The binder covers a largely helical surface of YmfJ, an uncharacterized Bacillus subtilis protein, where aromatic and aliphatic side chains lie among polar and charged ones. It is a 93-residue minibinder with four helices.

Target sequence: MSVLENWDSWKNFLGDRLNYAQDKGMSQDTITDLATEIGSYLANEVESKNEQEKVLADLWSVASKDEQHAIANMMVKLVENNSTH

Starting binder sequence: SYEKLIKYLDSLPDDEEFFSGSVGKTEEKLLALSIIFEFFGVLKEPILRRAIIRFVRRSIRKIRENYDENDPDTKNTLETARFILKELEKFDQ

This is the structural model for those sequences.
Amino acid sequence: MSVLENWDSWKNFLGDRLNYAQDKGMSQDTITDLATEIGSYLANEVESKNEQEKVLADLWSVASKDEQHAIANMMVKLVENNSTH
Amino acid sequence: SYEKLIKYLDSLPDDEEFFSGSVGKTEEKLLALSIIFEFFGVLKEPILRRAIIRFVRRSIRKIRENYDENDPDTKNTLETARFILKELEKFDQ
Repeated sequence: MSVLENWDSWKNFLGDRLNYAQDKGMSQDTITDLATEIGSYLANEVESKNEQEKVLADLWSVASKDEQHAIANMMVKLVENNSTH
Repeated sequence: SYEKLIKYLDSLPDDEEFFSGSVGKTEEKLLALSIIFEFFGVLKEPILRRAIIRFVRRSIRKIRENYDENDPDTKNTLETARFILKELEKFDQ
């Protein structure tokens, strides 16, 4: 229980923290380095529970390194755009 | 299997590179991991969720050991980490 009830709250909190506490937002190197380091494990080893996660995992699996970096940066932008502020 | 990801998460709090630099950089890393885990659906798997909870708890301890707790930026980072932990524990219900 509460997973669905926490989704918007979780995104809003992350977006607010990105915009408020860091002054500069998320650096590209931080998200791309971490996504590169663990993204292939997540795409290949974590079972997708819905179609949205499956599409992401499939995209990641065919993506070049530069395309994986772009996906990671878009993840940050989506979270930032959902900020209440 | 999830063994490699769990081993990775269990090793991060002991990685001096992960906590090198400003405490704000550490906060960025915690937020980045949270974002990545959310999009890949990692939090829906109980074994991985518990490993992430363990990681965040250990990260809080390392932040307190590596940075001045009276510094406002350290307090903000700890607040972020504690909120992440609280939200993850709700999932574990």

All structures here are computed, so every effect on binding is a prediction and not a measurement. Each step applies its edits to the best design so far.

## Step 1: positions 43, 45 and 77

Could you assess whether L43→F, E45→H and T77→L make a better or a worse binder?

Prediction: A better binder. In the binder's loop, F43 rests against target L4 and W10, where leucine only grazed W10. Binder H45 trades a salt bridge to target K49 for packing along V46, E47 and K49, plus a hydrogen bond to the E47 backbone. Position 77 makes no lasting contact, so the loop probably supplies the gain. All three edits carry forward.

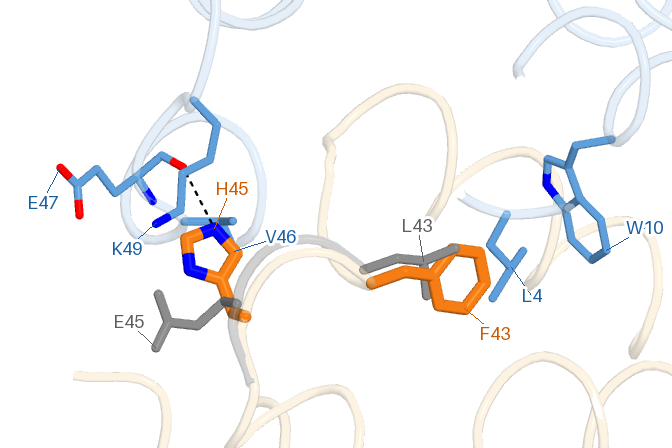
E45→H and L43→F, with old side chains gray, new ones orange, and target L4, W10, V46, E47 and K49 blue. In every panel, a dashed line is a polar contact in that particular model; the description keeps to bonds found in a majority of the models.

## Step 2: positions 39 and 79

Is F39→K with E79→Y affinity-enhancing, affinity-reducing or affinity-neutral?

Prediction: Affinity-reducing. On binder helix 2, F39 nestles among target W7, L56, M75 and L78, whereas lysine reaches only M75 and T84. On helix 4, Y79 meets target F13 but gives up a salt bridge to R17. Placing a charge among hydrophobic residues is a likely cost. Neither edit is kept.

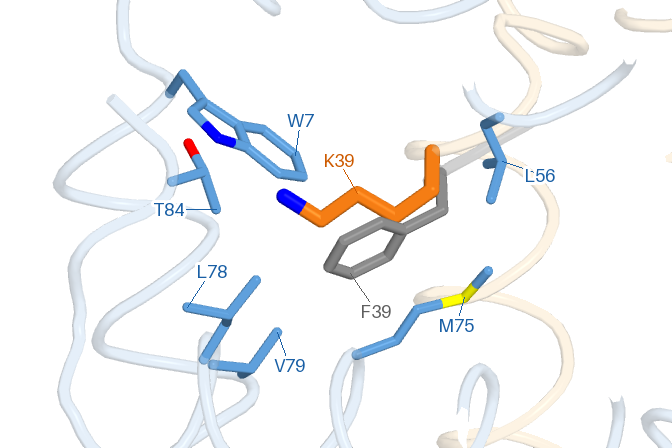
F39→K beside target W7, L56, M75 and L78.

## Step 3: positions 41 and 87

Should I prioritize G41→K with E87→F when choosing binders to make?

Prediction: No; expected binding falls sharply. Beforehand, binder loop residue G41 skims target E53, and binder E87 hydrogen-bonds to target S2 and the V3 backbone. The edited binder cannot be placed reliably, so there are no new contacts to explain the fall. Both edits are dropped.

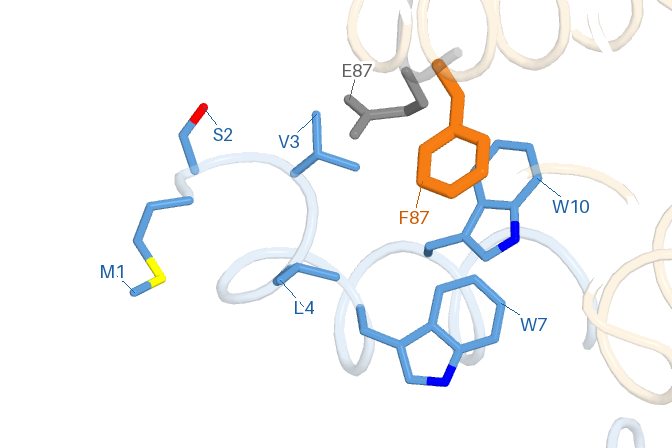
E87→F near target S2, V3, L4 and W10.

## Step 4: positions 38 and 80

In the model, do E38→W and T80→Q tighten or loosen the complex?

Prediction: Neither; it stays about the same. Binder W38 lies against target W7 and W10, as glutamate does, and adds a hydrogen bond to the L4 backbone. Binder Q80 gains contact with target F13 but loses a hydrogen bond to R17. These changes may offset each other, and neither is kept.

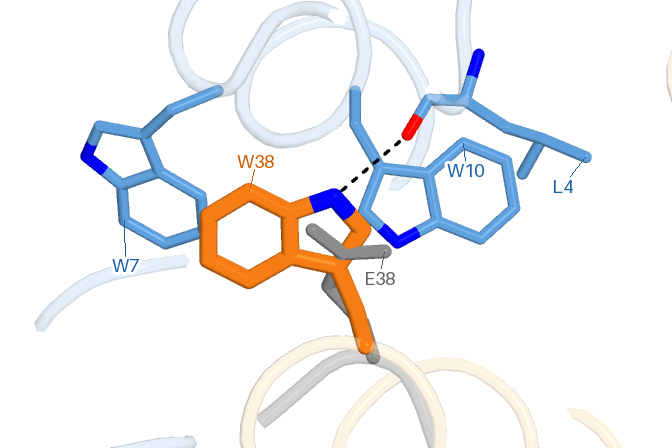
E38→W alongside target L4, W7 and W10.

## Step 5: positions 28 and 43

What's the verdict on E28→Y with F43→L?

Prediction: Unfavourable, with far weaker modelled binding. Binder Y28, on helix 2, finds new partners, including target L18, Q22 and E80, but loses glutamate's hydrogen bonds to T30 and the S27 backbone. Binder L43 leaves target L4 and W10 for V3. Either loss could outweigh the new contacts, and the pair is discarded.

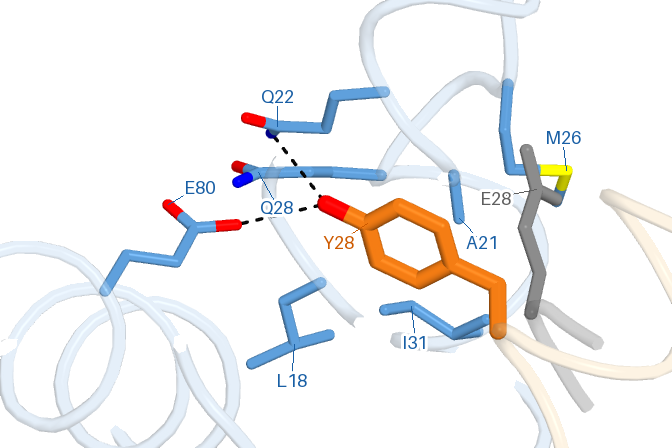
E28→Y among target L18, Q22, M26, I31 and E80.

## Step 6: positions 4 and 91

Verdict on K4→R with F91→L?

Prediction: Beneficial. On binder helix 1, R4 leans on target Y41 just as lysine does. On helix 4, L91 touches target S2, L4 and E5, where phenylalanine meets only L4. The smaller side chain may fit the start of the target chain better, though its effect is not isolated. Both edits join the best design so far.

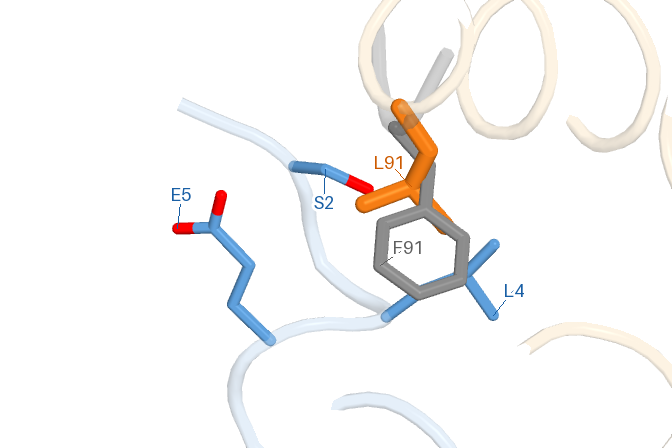
F91→L next to target S2, L4 and E5.

## Step 7: positions 32, 45 and 81

Would you expect A32→I, H45→N and A81→L to give a better or a worse binder?

Prediction: A worse binder. Binder I32 extends alanine's contact with target I31 to M26 and L34. Binder N45, however, loses histidine's hold on target V46, E47 and K49, a plausible cause of the decline. Position 81 has no consistent partner either way. None of these edits carries forward.

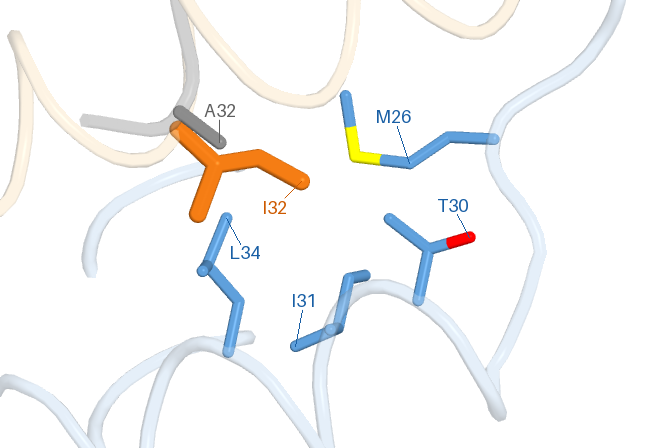
A32→I near target M26, T30, I31 and L34.

## Step 8: positions 2 and 39

How would you categorise Y2→N with F39→V: affinity-enhancing, affinity-reducing or affinity-neutral?

Prediction: Strongly affinity-reducing. Binder N2 loses tyrosine's packing against target V46 and merely brushes E45. Binder V39 retains target W7, L56 and M75 but no longer reaches L78. Shrinking two aromatic side chains probably leaves hydrophobic surface poorly covered. Both edits are set aside.

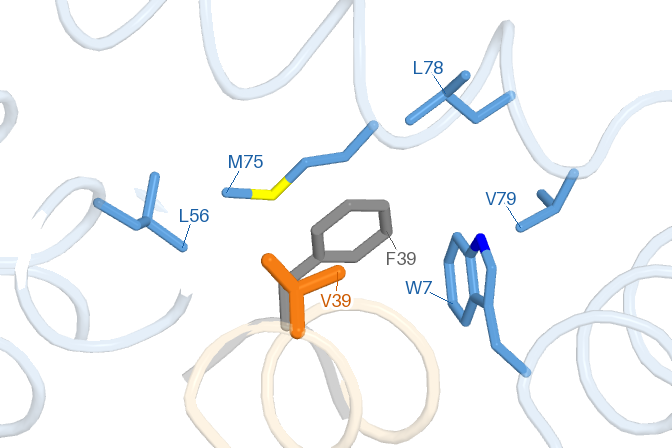
F39→V with target W7, L56, M75 and L78.

## Step 9: positions 28 and 35

Does E28→S with I35→M deserve priority?

Prediction: No; computed binding falls. Binder S28 touches target M26 and I31 but lacks glutamate's hydrogen bonds to M26, S27 and T30, perhaps because it is too short. Binder M35 keeps target M75 and exchanges V79 for W10, L14 and V76. Either edit could be responsible, and neither stays.

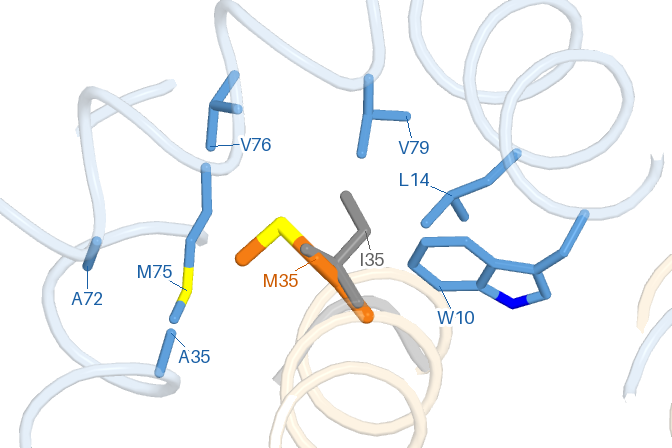
I35→M amid target W10, L14, M75, V76 and V79.

## Step 10: positions 36 and 38

Do I36→M and E38→G tighten or loosen the modelled complex?

Prediction: Neither; it remains comparable. On binder helix 2, I36 contacts target I31, L34 and A35, while M36 reaches A35, I38, W60 and M75. Binder G38, lacking a side chain, nearly loses touch with target W7 and W10. A gain may be cancelling a loss. The best design so far is unchanged.

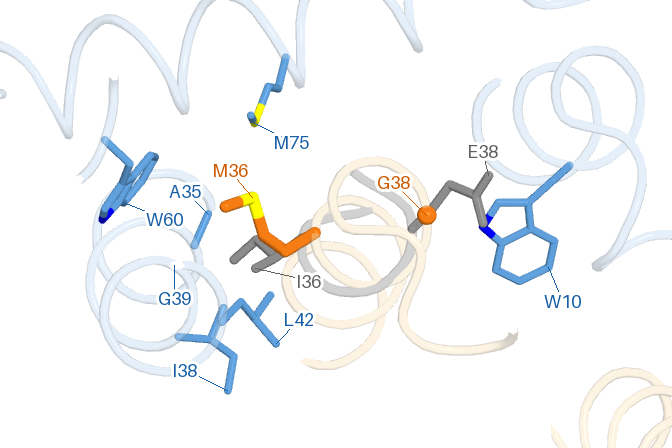
I36→M and E38→G with target W10, A35, I38, W60 and M75.

## Step 11: positions 4 and 28

What's the verdict on R4→F with E28→L?

Prediction: Unfavourable, with weaker expected binding. Binder F4 stays against target Y41 and adds a hydrogen bond through its own backbone. Binder L28 meets target A21, Q22, M26 and I31, but its hydrocarbon side chain cannot replace glutamate's hydrogen bonds, which may explain the drop. The pair is left behind.

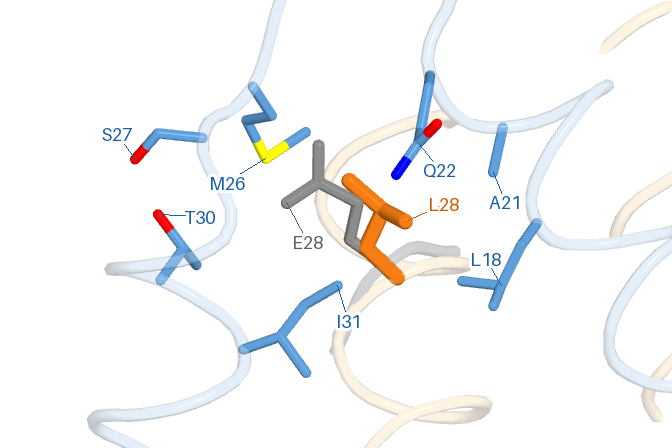
E28→L beside target A21, Q22, M26, T30 and I31.

## Step 12: positions 8 and 36

Verdict on Y8→K with I36→M?

Prediction: Beneficial. On binder helix 1, K8 settles against target Y41, giving up tyrosine's contacts with E37 and I38. Binder M36 again reaches target W60 and M75, this time with binder E38 intact. Nearby, binder R4 gains a salt bridge to target E45, and binder Y2 hydrogen-bonds to the target's E47 backbone. Both edits may contribute, and both carry forward.

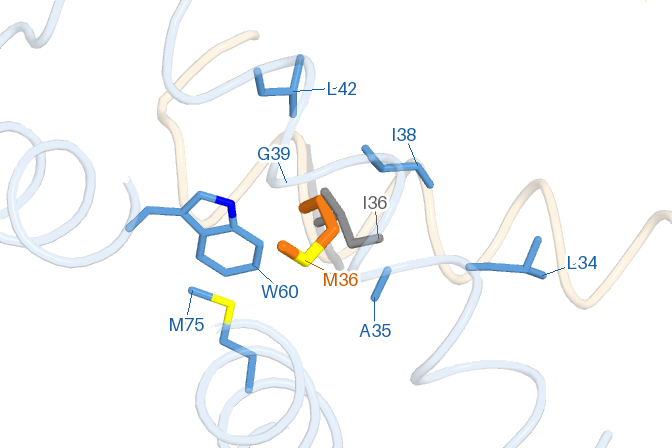
I36→M among target A35, I38, W60 and M75.

## Step 13: positions 8, 36 and 45

Could you judge whether K8→Y, M36→I and H45→E yield a better or a worse binder?

Prediction: A far worse binder. The first two edits undo step 12 and restore the older contacts. Binder E45 regains its salt bridge to target K49, but loses histidine's packing and sits close to the negatively charged target E47. Repulsion there plausibly deepens the loss. None of these reversions is kept.

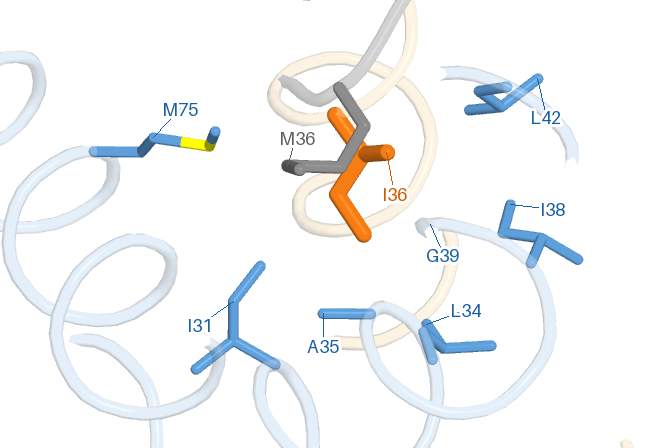
M36→I near target I31, L34, A35 and M75.

## Step 14: positions 3, 32 and 76

Taken together, are E3→K, A32→V and N76→S affinity-enhancing, affinity-reducing or affinity-neutral?

Prediction: Slightly affinity-reducing. Binder position 3 has no stable partner before or after. Binder V32 keeps target L34 and adds A35, while S76, on binder helix 4, preserves asparagine's links to target R17 and Y20. These contacts do not explain the small decline. The edits are dropped.

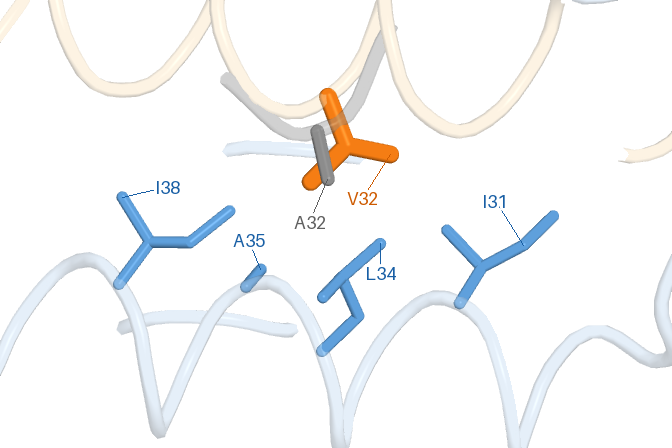
A32→V alongside target I31, L34, A35 and I38.

## Step 15: positions 33 and 76

Should I put L33→I with N76→S high on my list?

Prediction: No; modelled binding falls. On binder helix 2, I33 touches target I38, as leucine does. Binder S76 keeps target Y20 but here loses the hydrogen bond to R17. Elsewhere, binder Y2 and L5 lose some packing, so the cause is hard to locate. Neither edit is retained.

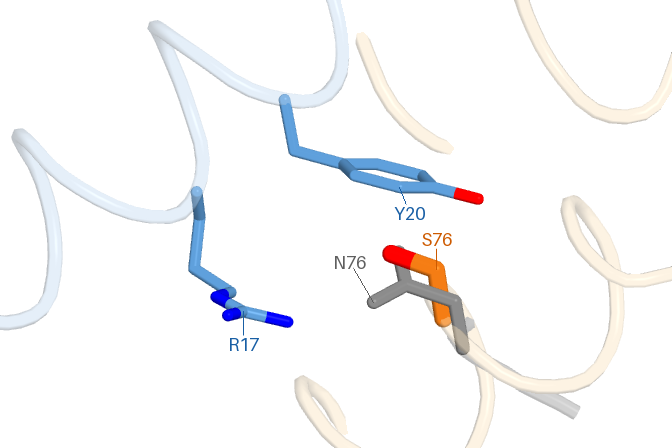
N76→S with target R17 and Y20.

## Step 16: positions 34 and 76

Is the computed complex tighter or looser with S34→F and N76→S?

Prediction: Neither; it is essentially unchanged. Binder F34 meets only target W10, just as serine does, and binder S76 holds both target R17 and Y20. Serine thus seems tolerable at 76, hinting that its companion edits matter in steps 14 and 15. The best design so far stands.

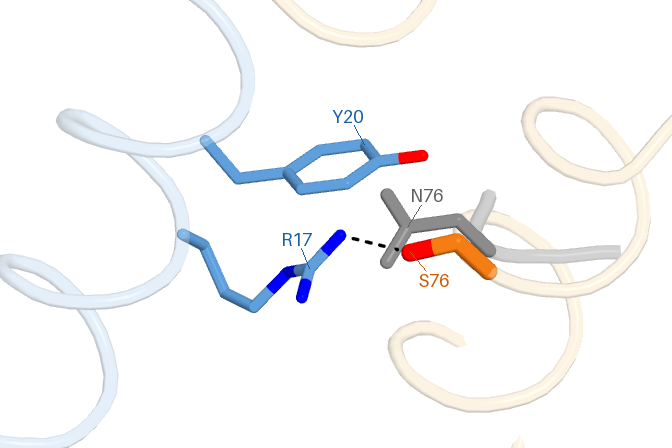
N76→S beside target R17 and Y20.

## Step 17: positions 33, 83 and 91

What's the verdict on L33→M, F83→R and L91→H?

Prediction: Unfavourable, with weaker computed binding. Binder M33 keeps target I38. On binder helix 4, R83 retains target F13 but loses V3 and brings a positive charge near R17, while binder H91 leaves target S2, L4 and E5 for M1. Repulsion and lost packing are both plausible costs. All three edits are discarded.

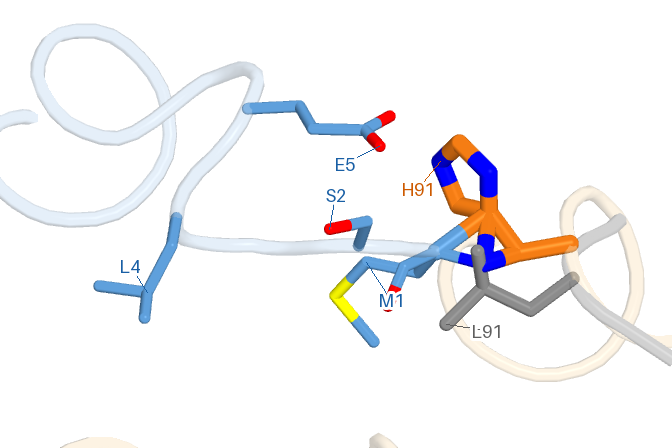
L91→H near target M1, S2, L4 and E5.

## Step 18: positions 2, 28 and 87

Verdict on Y2→M, E28→V and E87→L?

Prediction: Detrimental. Binder M2 exchanges tyrosine's contacts with target E45, V46 and E47 for a backbone hydrogen bond to E45. Binder V28 keeps target M26 but swaps T30 for I31. Binder L87 lies against target L4 and W10 without glutamate's hydrogen bonds to S2 and V3. The lost polar contacts may matter, though no edit is isolated. None is kept.

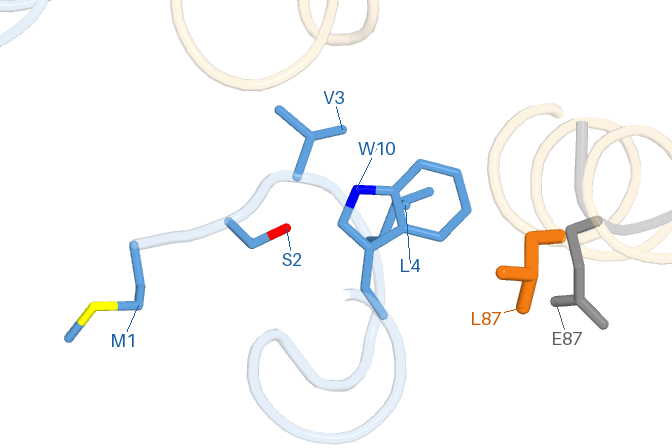
E87→L with target S2, V3, L4 and W10.

## The resulting design

The best design overall comes from step 12 and is predicted to bind far better than the start. It carries K4→R, Y8→K, I36→M, L43→F, E45→H, T77→L and F91→L.

Final binder sequence: SYERLIKKLDSLPDDEEFFSGSVGKTEEKLLALSIMFEFFGVFKHPILRRAIIRFVRRSIRKIRENYDENDPDTKNLLETARFILKELEKLDQ

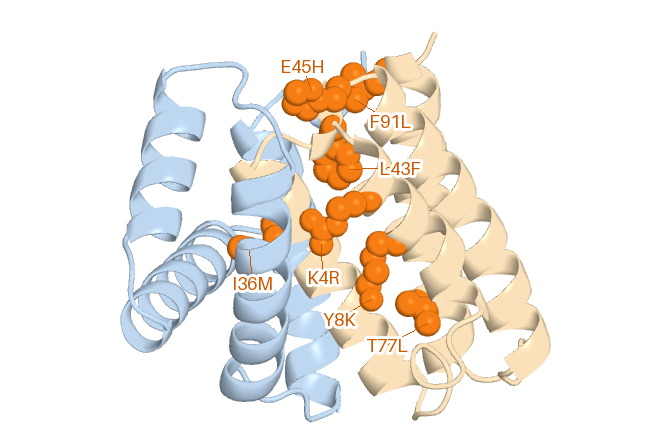
The whole final complex, with the target pale blue, the binder pale orange and side chains that differ from the start as orange spheres.

## What this target wants

Because the edits come in groups, preferences at single positions are inferences. At the centre, the predictions favor a hydrophobic binder helix 2, with flexible M36 reaching target W60 and M75, and aromatic F39 and F40 covering target W7, L42, L56 and L78. In the binder's following loop, they favor F43 against target L4 and W10, and H45 along target V46, E47 and K49.

At the edges, the predictions favor aromatic Y2 and long, basic R4 and K8 on the binder, facing the target stretch from Y41 to E47. They also favor binder E28 beside target M26 and T30, with hydrogen-bonding E87 and aliphatic L91 against the start of the target chain.

The changes to avoid, going by predicted binding, are lysine or valine at binder position 39, replacement of the glutamates at 28 and 87, and like charges beside target E47 or R17. Extra bulk alone promises little, especially where it costs existing hydrogen bonds.